# Editing an antibody against a DUF952 protein

The target is a DUF952 domain-containing protein from Alphaproteobacteria.

Target sequence: MPLIFKIESESVWREAVATGWYAGADVDRSDGFVHFSTAQQITETAQRHFRGRAGLLAVAFEASDFGDRLVWEPSRGGALFPHLYPAAEGARIGLDPTRALWTMELPLGSDGVPIIPDRILAC

Starting antibody Fv, numbered sequentially along each chain: VH: EVQLQQSGPELVQPGASVKISCKTSGYAFNFPKIHWVKQSHGKSLEWIGGIGDRFGSTSYKQSFKDKATLTVDKSSSTAYMELNSLTSEDSAVYYCATHDYDYWGQGTLVTVSA VL: DILLTQSPAILSVSPGERVSFSCRASQSVYNYLHWFQQRINGSPRLLIEYADQSVSGIPSRFSGSGSGTDFTLTINSVESEDIADYYCQQGLSLPHTFGSGTKLEIK

Predicted structure:
């Protein structure tokens, strides 16, 4: 199973670590699952959804750590994307932030797109 | 190849209930997540709520929380919306759509007679 | 709730003309703004997703632009089959919301 990545604001991630629960971004709660990207997907995700947004982290996870909560589903464009569903009926979406392997800052490039570090791209 | 087929039009009296079906086909596995949308005559589209696949989790716009009930029957690949305590304000076309809104049902006209 | 305001309410153009539809959000939706076409007696049809991304099966004359709060749908050269209502929709947060619509008429 590959590494998977969540792009999130540093302040939101820090709060999740402090409280013990990451509840997803607004769009994740709207959709009912946490959206992730693979190393092959994250550059396009940053370009399409995060242009102009400073203060971002990429948070790395081991896909196999989520078991059957992680479902690979077609998104627009037909490629399979990892989606993390709630653990049980009635449970909230999200994850325990102690599952994170590491984080990396995503500084804005001169074109306003968050830069994906080579460490992530090599995964 | 994905198709959403809705039940036919309904003419009902005030105070009654109606249950609209949305049968899905052409989806490879997992029942798709379904949104329900209201369109009153000559008006824009209004999101009612959505129902997810894995645990039947529901979300509702607050104004519809006591009006609409969303359910699924996975064995028949059919989503349902029940509207209760109908008034003339509920007369509209109701659509089901897949999660990404890339497939829509044909619409179900509900008319609440005076 | 995020309000989407579409303008103008009606566009009347001749075949072959370029036309643009405006959608403004009451707060940033980043690129989570989508465009739909609805022909008379028809269901909505997805035209453009994520502000400017093409959708399979949609003619190339349709394009989108914008981000944040200001979005535009453009038909480069209008055809008679484009007579319809056009809606924007935000998918960033619940409740999902739709704009009031713009009716396209062909002279």
């Amino acid at each position: 199973m590959p590494l998977i990545f969540k792009i999130e604001s540093e302040s939101v991630w820090r709060e999740a670590v402090a409280t013990g629960w990451y509840a997803g971004a607004d769009v994740d709660r709207s959709d009912g699952f946490v959206h992730f990207s693979t190393a092959q997907q994250i550059t396009e995700t940053a370009q399409r959804h995060f242009r102009g947004r400073a203060g971002l982290l990429a948070v790395a996870f081991e896909a196999s750590d989520f078991g059957d909560r992680l479902v690979w589903e077609p998104s627009r464009g037909g490629a399979l994307f990892p989606h993390l569903y709630p653990a049980a009926e009635g449970a909230r979406i999200g994850l325990d932030p102690t599952r994170a392997l590491w984080t990396m800052e995503l500084p804005l490039g001169s074109d306003g797109v968050p830069i994906i570090p080579d460490r992530i791209l090599a995964c | 190849e994905v198709q959403l087929q809705q039940s036919g039009p309904e003419l009902v009296q005030p105070g009654a209930s109606v249950k609209i079906s949305c049968k899905t086909s052409g989806y490879a596995f997992n029942f798709p997540k379904i949104h329900w949308v209201k369109q009153s005559h000559g008006k824009s589209l209004e999101w009612i709520g959505g129902i997810g696949d894995r645990f039947g989790s529901t979300s509702y716009k607050q104004s519809f929380k006591d009006k609409a009930t969303l359910t699924v029957d996975k064995s028949s690949s059919t989503a349902y919306m029940e509207l209760n305590s109908l008034t003339s304000e509920d007369s509209a076309v109701y659509y089901c759509a897949t999660h990404d809104y890339d497939y829509w049902g044909q619409g179900t006209l509900v008319t609440v007679s005076a | 709730d995020i309000l989407l305001t579409q303008s103008p309410a009606i566009l009347s153009v001749s075949p072959g003309e370029r036309v643009s539809f405006s959608c403004r959000a009451s707060q940033s939706v980043y690129n989570y703004l989508h465009w739909f076409q609805q022909r008379i007696n028809g269901s909505p049809r997805l035209l453009i997703e994520y502000a400017d991304q093409s959708v399979s099966g949609i003619p190339s004359r349709f394009s989108g632009s914008g981000s944040g709060t200001d979005f535009t749908l453009t038909i480069n050269s209008v055809e008679s089959e484009d007579i319809a209502d056009y809606y924007c929709q935000q998918g960033l947060s619940l409740p999902h919301t739709f704009g009031s619509g713009t009716k396209l008429e062909i002279k």

All structures and outcomes below come from computation, so they are plausible predictions that no experiment has checked.

## Mutant 1

The edits are light-chain Tyr32 to His and Gln53 to Asp. Tyr32, in CDR-L1, rests against target Val27, while Gln53, in CDR-L2, lies against target Arg48.

The result is a predicted loss, so the starting design remains the current lead. The model cannot place the mutant reliably. Histidine may cover the nonpolar valine less well, but either edit could be responsible.

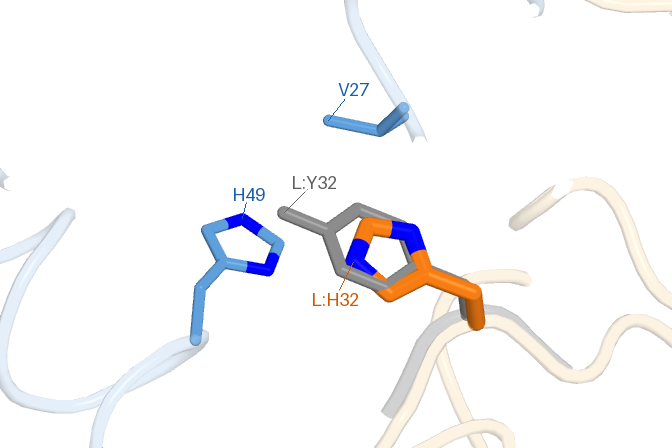
Light-chain Tyr32 to His near target Val27 and His49, with the old side chain gray, the new one orange and target residues blue. The close-ups each come from a single predicted structure, whose polar contacts are dashed; some don't hold up in repeat predictions, and the text doesn't count them.

## Mutant 2

Light-chain Asn31 to His changes a CDR-L1 residue that hydrogen-bonds to the backbone of target Arg48 and to target His49, which it also lies against.

This edit brings a predicted loss and is dropped. No dependable binding mode emerges. Histidine can form hydrogen bonds too, but its ring probably cannot reproduce the geometry of the small amide.

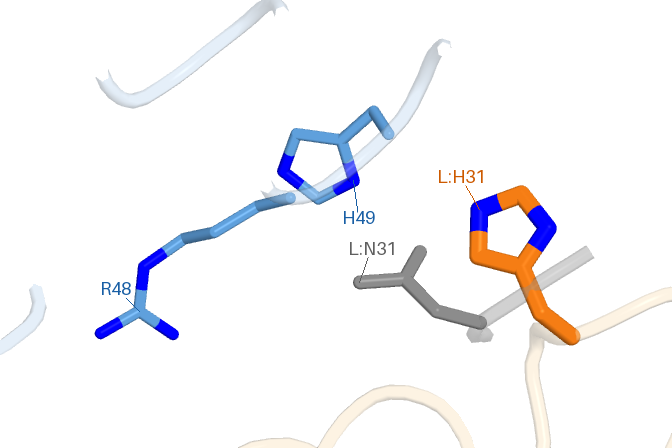
Light-chain Asn31 to His, with target Arg48 and His49.

## Mutant 3

Heavy-chain Arg54 to Lys is paired with light-chain Asn31 to Gly. Arg54, in CDR-H2, hydrogen-bonds to the backbone of target Asp68 and contacts target Val71 and Tyr85. Asn31 bonds to target Arg48 and His49.

A predicted loss leaves the current lead unchanged, and the mutant's placement is uncertain. Lysine keeps the charge but lacks arginine's flat, hydrogen-bonding head, while glycine removes the amide altogether. Both could matter.

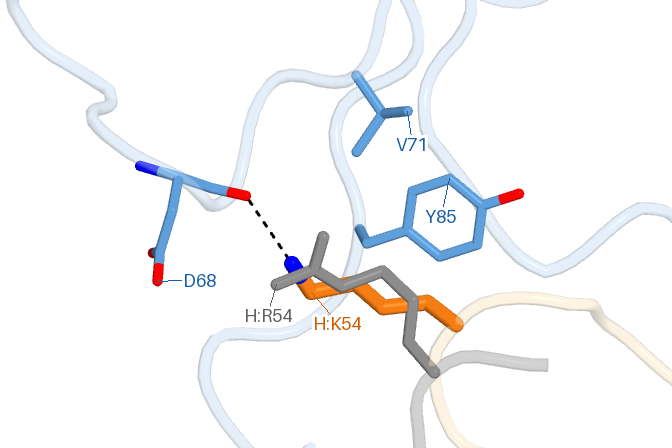
Heavy-chain Arg54 to Lys, with target Asp68, Val71 and Tyr85.

## Mutant 4

Here the edits are heavy-chain Asp100 to Glu and light-chain His96 to Ser. Asp100, in CDR-H3, touches target Arg76 and hydrogen-bonds to it through its own backbone. His96, in CDR-L3, hydrogen-bonds to target Ser30.

The pair is set aside after a predicted loss. The model finds no convincing arrangement. Serine may be too short to reach its partner, or the longer glutamate may crowd the loop.

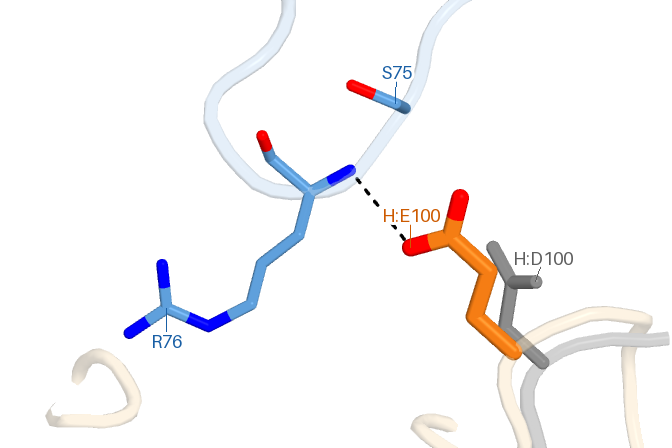
Heavy-chain Asp100 to Glu, with target Ser75 and Arg76.

## Mutant 5

Two CDR-L1 aromatics change: light-chain Tyr30 to His and Tyr32 to Gln. They contact target Arg53 and Val27, respectively.

Together they give a predicted loss, and neither is kept. The complex is too uncertain to read. As in mutant 1, the ring against target Val27 is replaced, which casts suspicion on position 32 without isolating it.

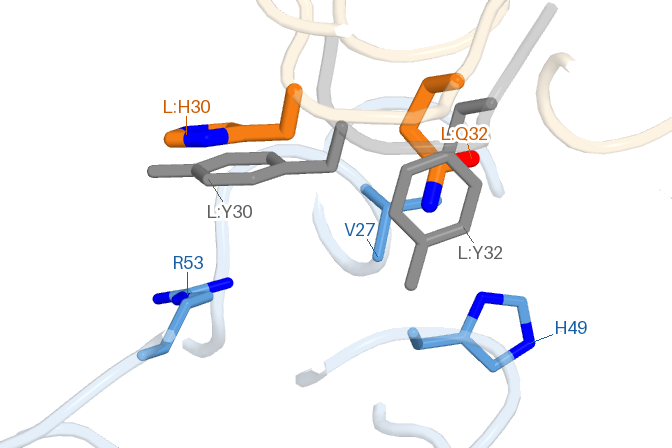
Light-chain Tyr32 to Gln and Tyr30 to His, with target Val27, His49 and Arg53.

## Mutant 6

Heavy-chain Gly52 to Leu adds a side chain in CDR-H2, where the glycine has no consistent contact with the target.

A large predicted gain makes this mutant the current lead. Leu52 settles against target Gly32, Phe33 and Tyr85, all in loops. It probably fills an empty space beside the two aromatic rings, burying nonpolar surface without sacrificing an existing side chain.

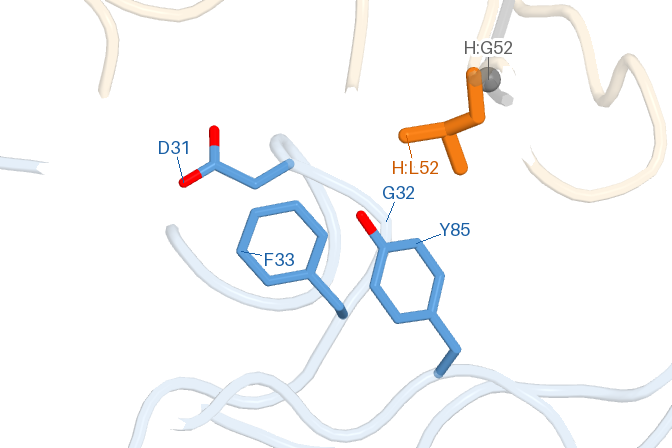
Heavy-chain Gly52 to Leu, with target Asp31, Gly32, Phe33 and Tyr85.

## Mutant 7

The edit is heavy-chain Phe29 to Asp, in CDR-H1. In the current lead, the phenylalanine lies against target Pro74.

The predicted loss is large, and Phe29 stays. No trustworthy complex is obtained. A carboxylate is likely a poor neighbor for the nonpolar proline, and nearby target Glu73 may repel it.

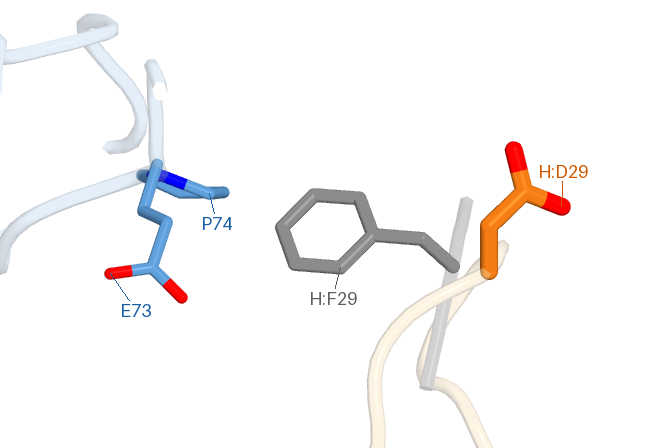
Heavy-chain Phe29 to Asp, with target Glu73 and Pro74.

## Mutant 8

Light-chain Asn31 to Phe accompanies light-chain Gly91 to Arg. Asn31 holds its hydrogen bonds to target Arg48 and His49, while Gly91, in CDR-L3, only grazes target Val27 and Ser30.

Both are discarded after a large predicted loss. Phe31 merely brushes target Arg48, His49 and Arg51, and Arg91 bonds to target Ser30 through its own backbone. Heavy-chain His99 picks up target Phe33, but heavy-chain Leu52 loses target Gly32 and light-chain Tyr30 loses target Arg53. Losing the amide's hydrogen bonds is a plausible cause, though the bulky arginine may also shift the fit.

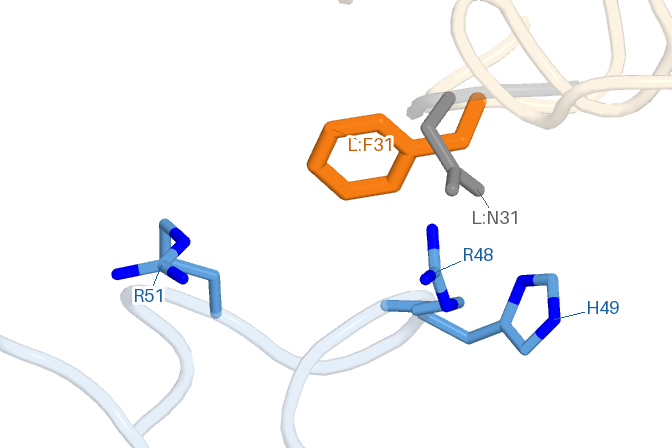
Light-chain Asn31 to Phe, with target Arg48, His49 and Arg51.

## Mutant 9

Light-chain Tyr32 to Arg alters only the residue resting on target Val27.

With a large predicted loss, the edit is not retained. The model cannot settle on a binding mode. This isolates the position and agrees with the histidine and glutamine mutants: the valine, on a target helix, seems to prefer a broad ring to a more polar or charged partner.

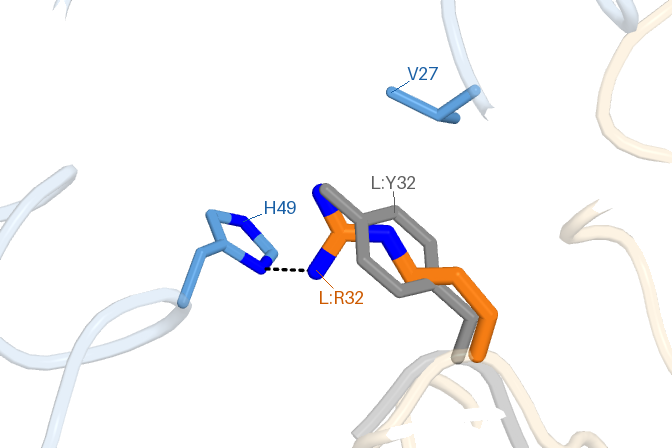
Light-chain Tyr32 to Arg, with target Val27 and His49.

## Mutant 10

Light-chain Leu94 to Asp replaces a CDR-L3 side chain that sits against target Ser30.

The outcome is a predicted loss, so Leu94 remains. Asp94 keeps the contact and adds a hydrogen bond to the serine. Heavy-chain Pro32 and Phe55 gain contacts with target Phe33 and Tyr85, respectively, while heavy-chain Phe29 leaves target Pro74. These contacts do not clearly explain the result. One new hydrogen bond may not repay the cost of pulling a charge out of water.

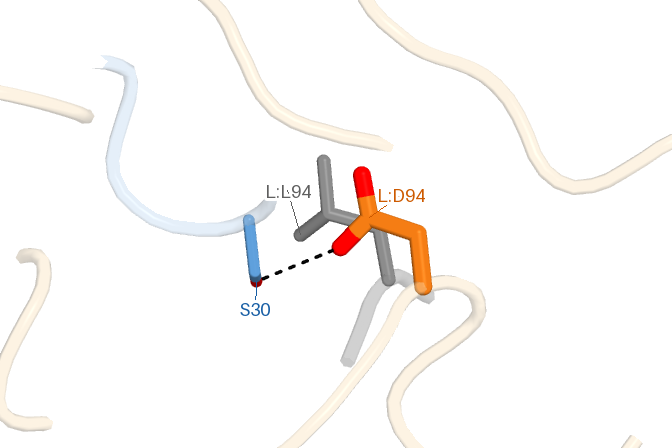
Light-chain Leu94 to Asp, with target Ser30.

## Mutant 11

This mutant combines heavy-chain Arg54 to Asp with light-chain Leu92 to Ile. Arg54 bonds to the backbone of target Asp68 and touches target Tyr85. Leu92, in CDR-L3, covers target Asp26 and Val27.

A large predicted loss rules out the pair, and its position on the target is unresolved. Putting an acid near target Asp68 is the more obvious suspect, but isoleucine's different branching could contribute.

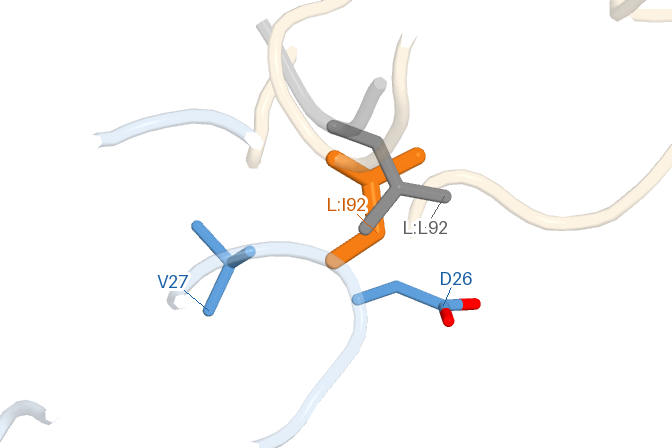
Light-chain Leu92 to Ile, with target Asp26 and Val27.

## Mutant 12

Heavy-chain Phe29 to Ser and Pro32 to Tyr both lie in CDR-H1. Phe29 contacts target Pro74, whereas Pro32 hardly reaches target Glu73 and Tyr85.

The combination yields a predicted gain and becomes the current lead. Ser29 still touches target Pro74, so that contact does not require a ring. Tyr32 lies against target Phe33, Glu73 and His83 and hydrogen-bonds to the backbone of Pro74. Its combination of aromatic surface and hydrogen bonding is an appealing explanation, although neither edit is tested alone.

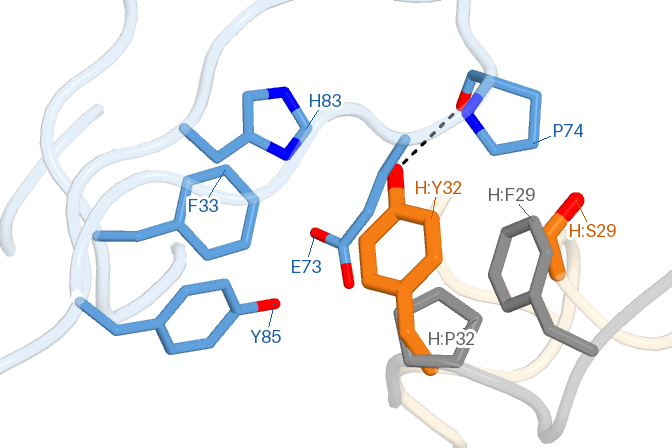
Heavy-chain Pro32 to Tyr and Phe29 to Ser, with target Phe33, Glu73, Pro74, His83 and Tyr85.

## Mutant 13

The edits are heavy-chain Lys33 to His and Arg54 to Val. Lys33, in CDR-H1, hydrogen-bonds to the backbone of target Ser30 and Asp31. Arg54 engages target Asp68 and Tyr85.

The model returns a large predicted loss, leaving mutant 12 as the current lead. The complex has no reliable geometry. Both edits replace long, positive side chains with shorter ones that probably cannot bond to the same backbone oxygens.

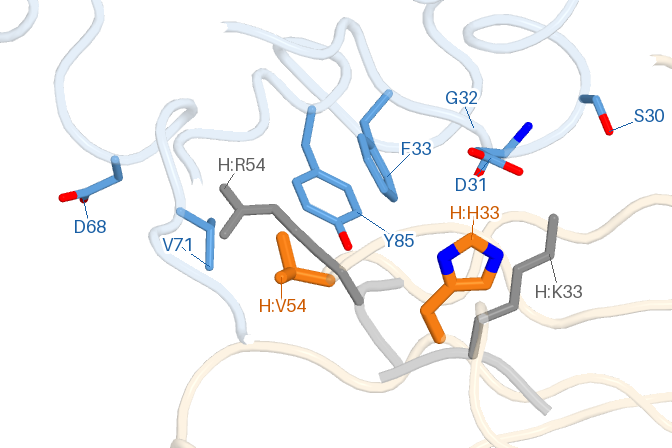
Heavy-chain Lys33 to His and Arg54 to Val, with target Ser30 through Phe33, Asp68, Val71 and Tyr85.

## Mutant 14

Heavy-chain Arg54 to Val now comes with heavy-chain Phe55 to Met. Arg54 contacts target Asp68 and Tyr85, and its CDR-H2 neighbor Phe55 lies on target Ala88 and Glu89.

There is a predicted loss, and neither edit carries forward. Val54 keeps target Tyr85 but loses the bond to Asp68, a possible cause, while Met55 touches target Pro86 and Ala88. Since the complex remains readable with Val54, the Lys33 edit probably contributes to the larger loss in mutant 13.

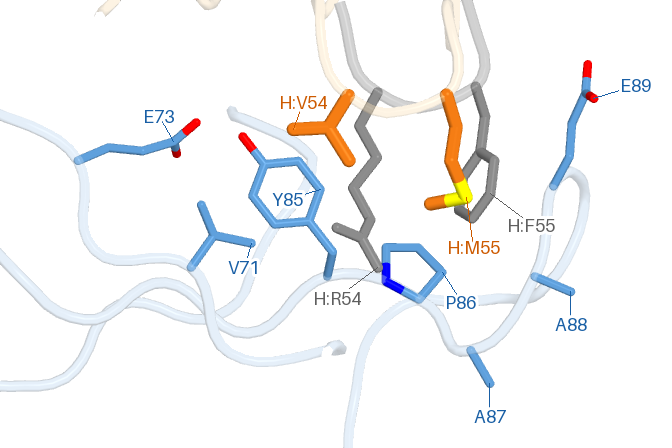
Heavy-chain Phe55 to Met and Arg54 to Val, with target Val71, Glu73 and Tyr85 through Glu89.

## Mutant 15

Heavy-chain Asn30 to Val joins light-chain Tyr30 to Asn. The asparagine, in CDR-H1, only skims target Pro74, and the tyrosine rests on target Arg53.

A predicted gain makes this the current lead. Heavy-chain Val30 now sits against target Pro74, while light-chain Asn30 has little contact with target Arg53. Nonpolar contact with the proline may drive the gain, but the two effects cannot be separated.

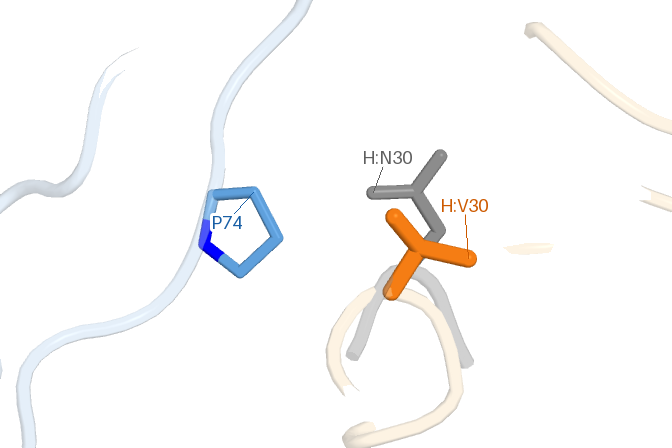
Heavy-chain Asn30 to Val, with target Pro74.

## What this target wants

Mutant 15 is the best design overall, with a confidently modelled interface and a large predicted gain over the start. It carries heavy-chain Ser29, Val30, Tyr32 and Leu52, plus light-chain Asn30.

Final sequence: VH: EVQLQQSGPELVQPGASVKISCKTSGYASVFYKIHWVKQSHGKSLEWIGGILDRFGSTSYKQSFKDKATLTVDKSSSTAYMELNSLTSEDSAVYYCATHDYDYWGQGTLVTVSA VL: DILLTQSPAILSVSPGERVSFSCRASQSVNNYLHWFQQRINGSPRLLIEYADQSVSGIPSRFSGSGSGTDFTLTINSVESEDIADYYCQQGLSLPHTFGSGTKLEIK

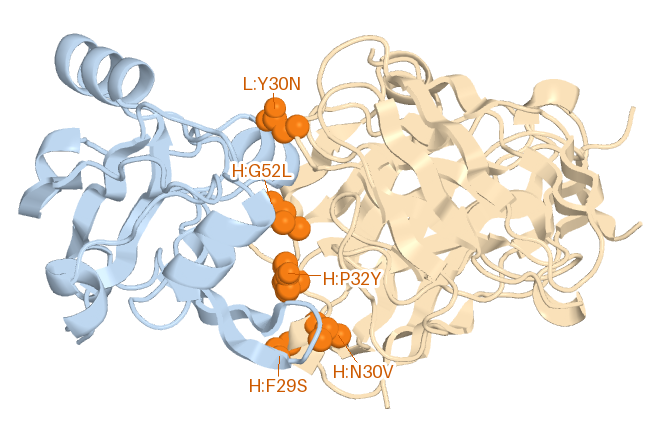
The final complex, with the target pale blue, the binder pale orange and side chains that differ from the start shown as orange spheres.

The predictions favor filling the surface around target Phe33, Tyr85 and Pro74. The clearest evidence is for nonpolar heavy-chain Leu52. Aromatic heavy-chain Tyr32 and the uncharged Ser29 and Val30 complete this patch, though each is supported only as part of a pair.

They also favor keeping well-placed hydrogen bonders. Light-chain Asn31 offers a small amide to target Arg48 and His49, and light-chain His96 bonds to target Ser30. Long, positive heavy-chain Lys33 reaches the backbone of target Ser30 and Asp31, while heavy-chain Arg54 now also forms a salt bridge with target Asp68. Light-chain Glu49, never edited, pairs with target Arg48 and Arg76.

Target Val27 appears to want the ring of light-chain Tyr32, with light-chain Leu92 alongside, whereas the ring at light-chain position 30 seems dispensable. The predictions argue against replacing light-chain Asn31 or heavy-chain Arg54, and against putting charge where nonpolar surface meets the target, as with aspartate at heavy-chain 29 or light-chain 94 and arginine at light-chain 32.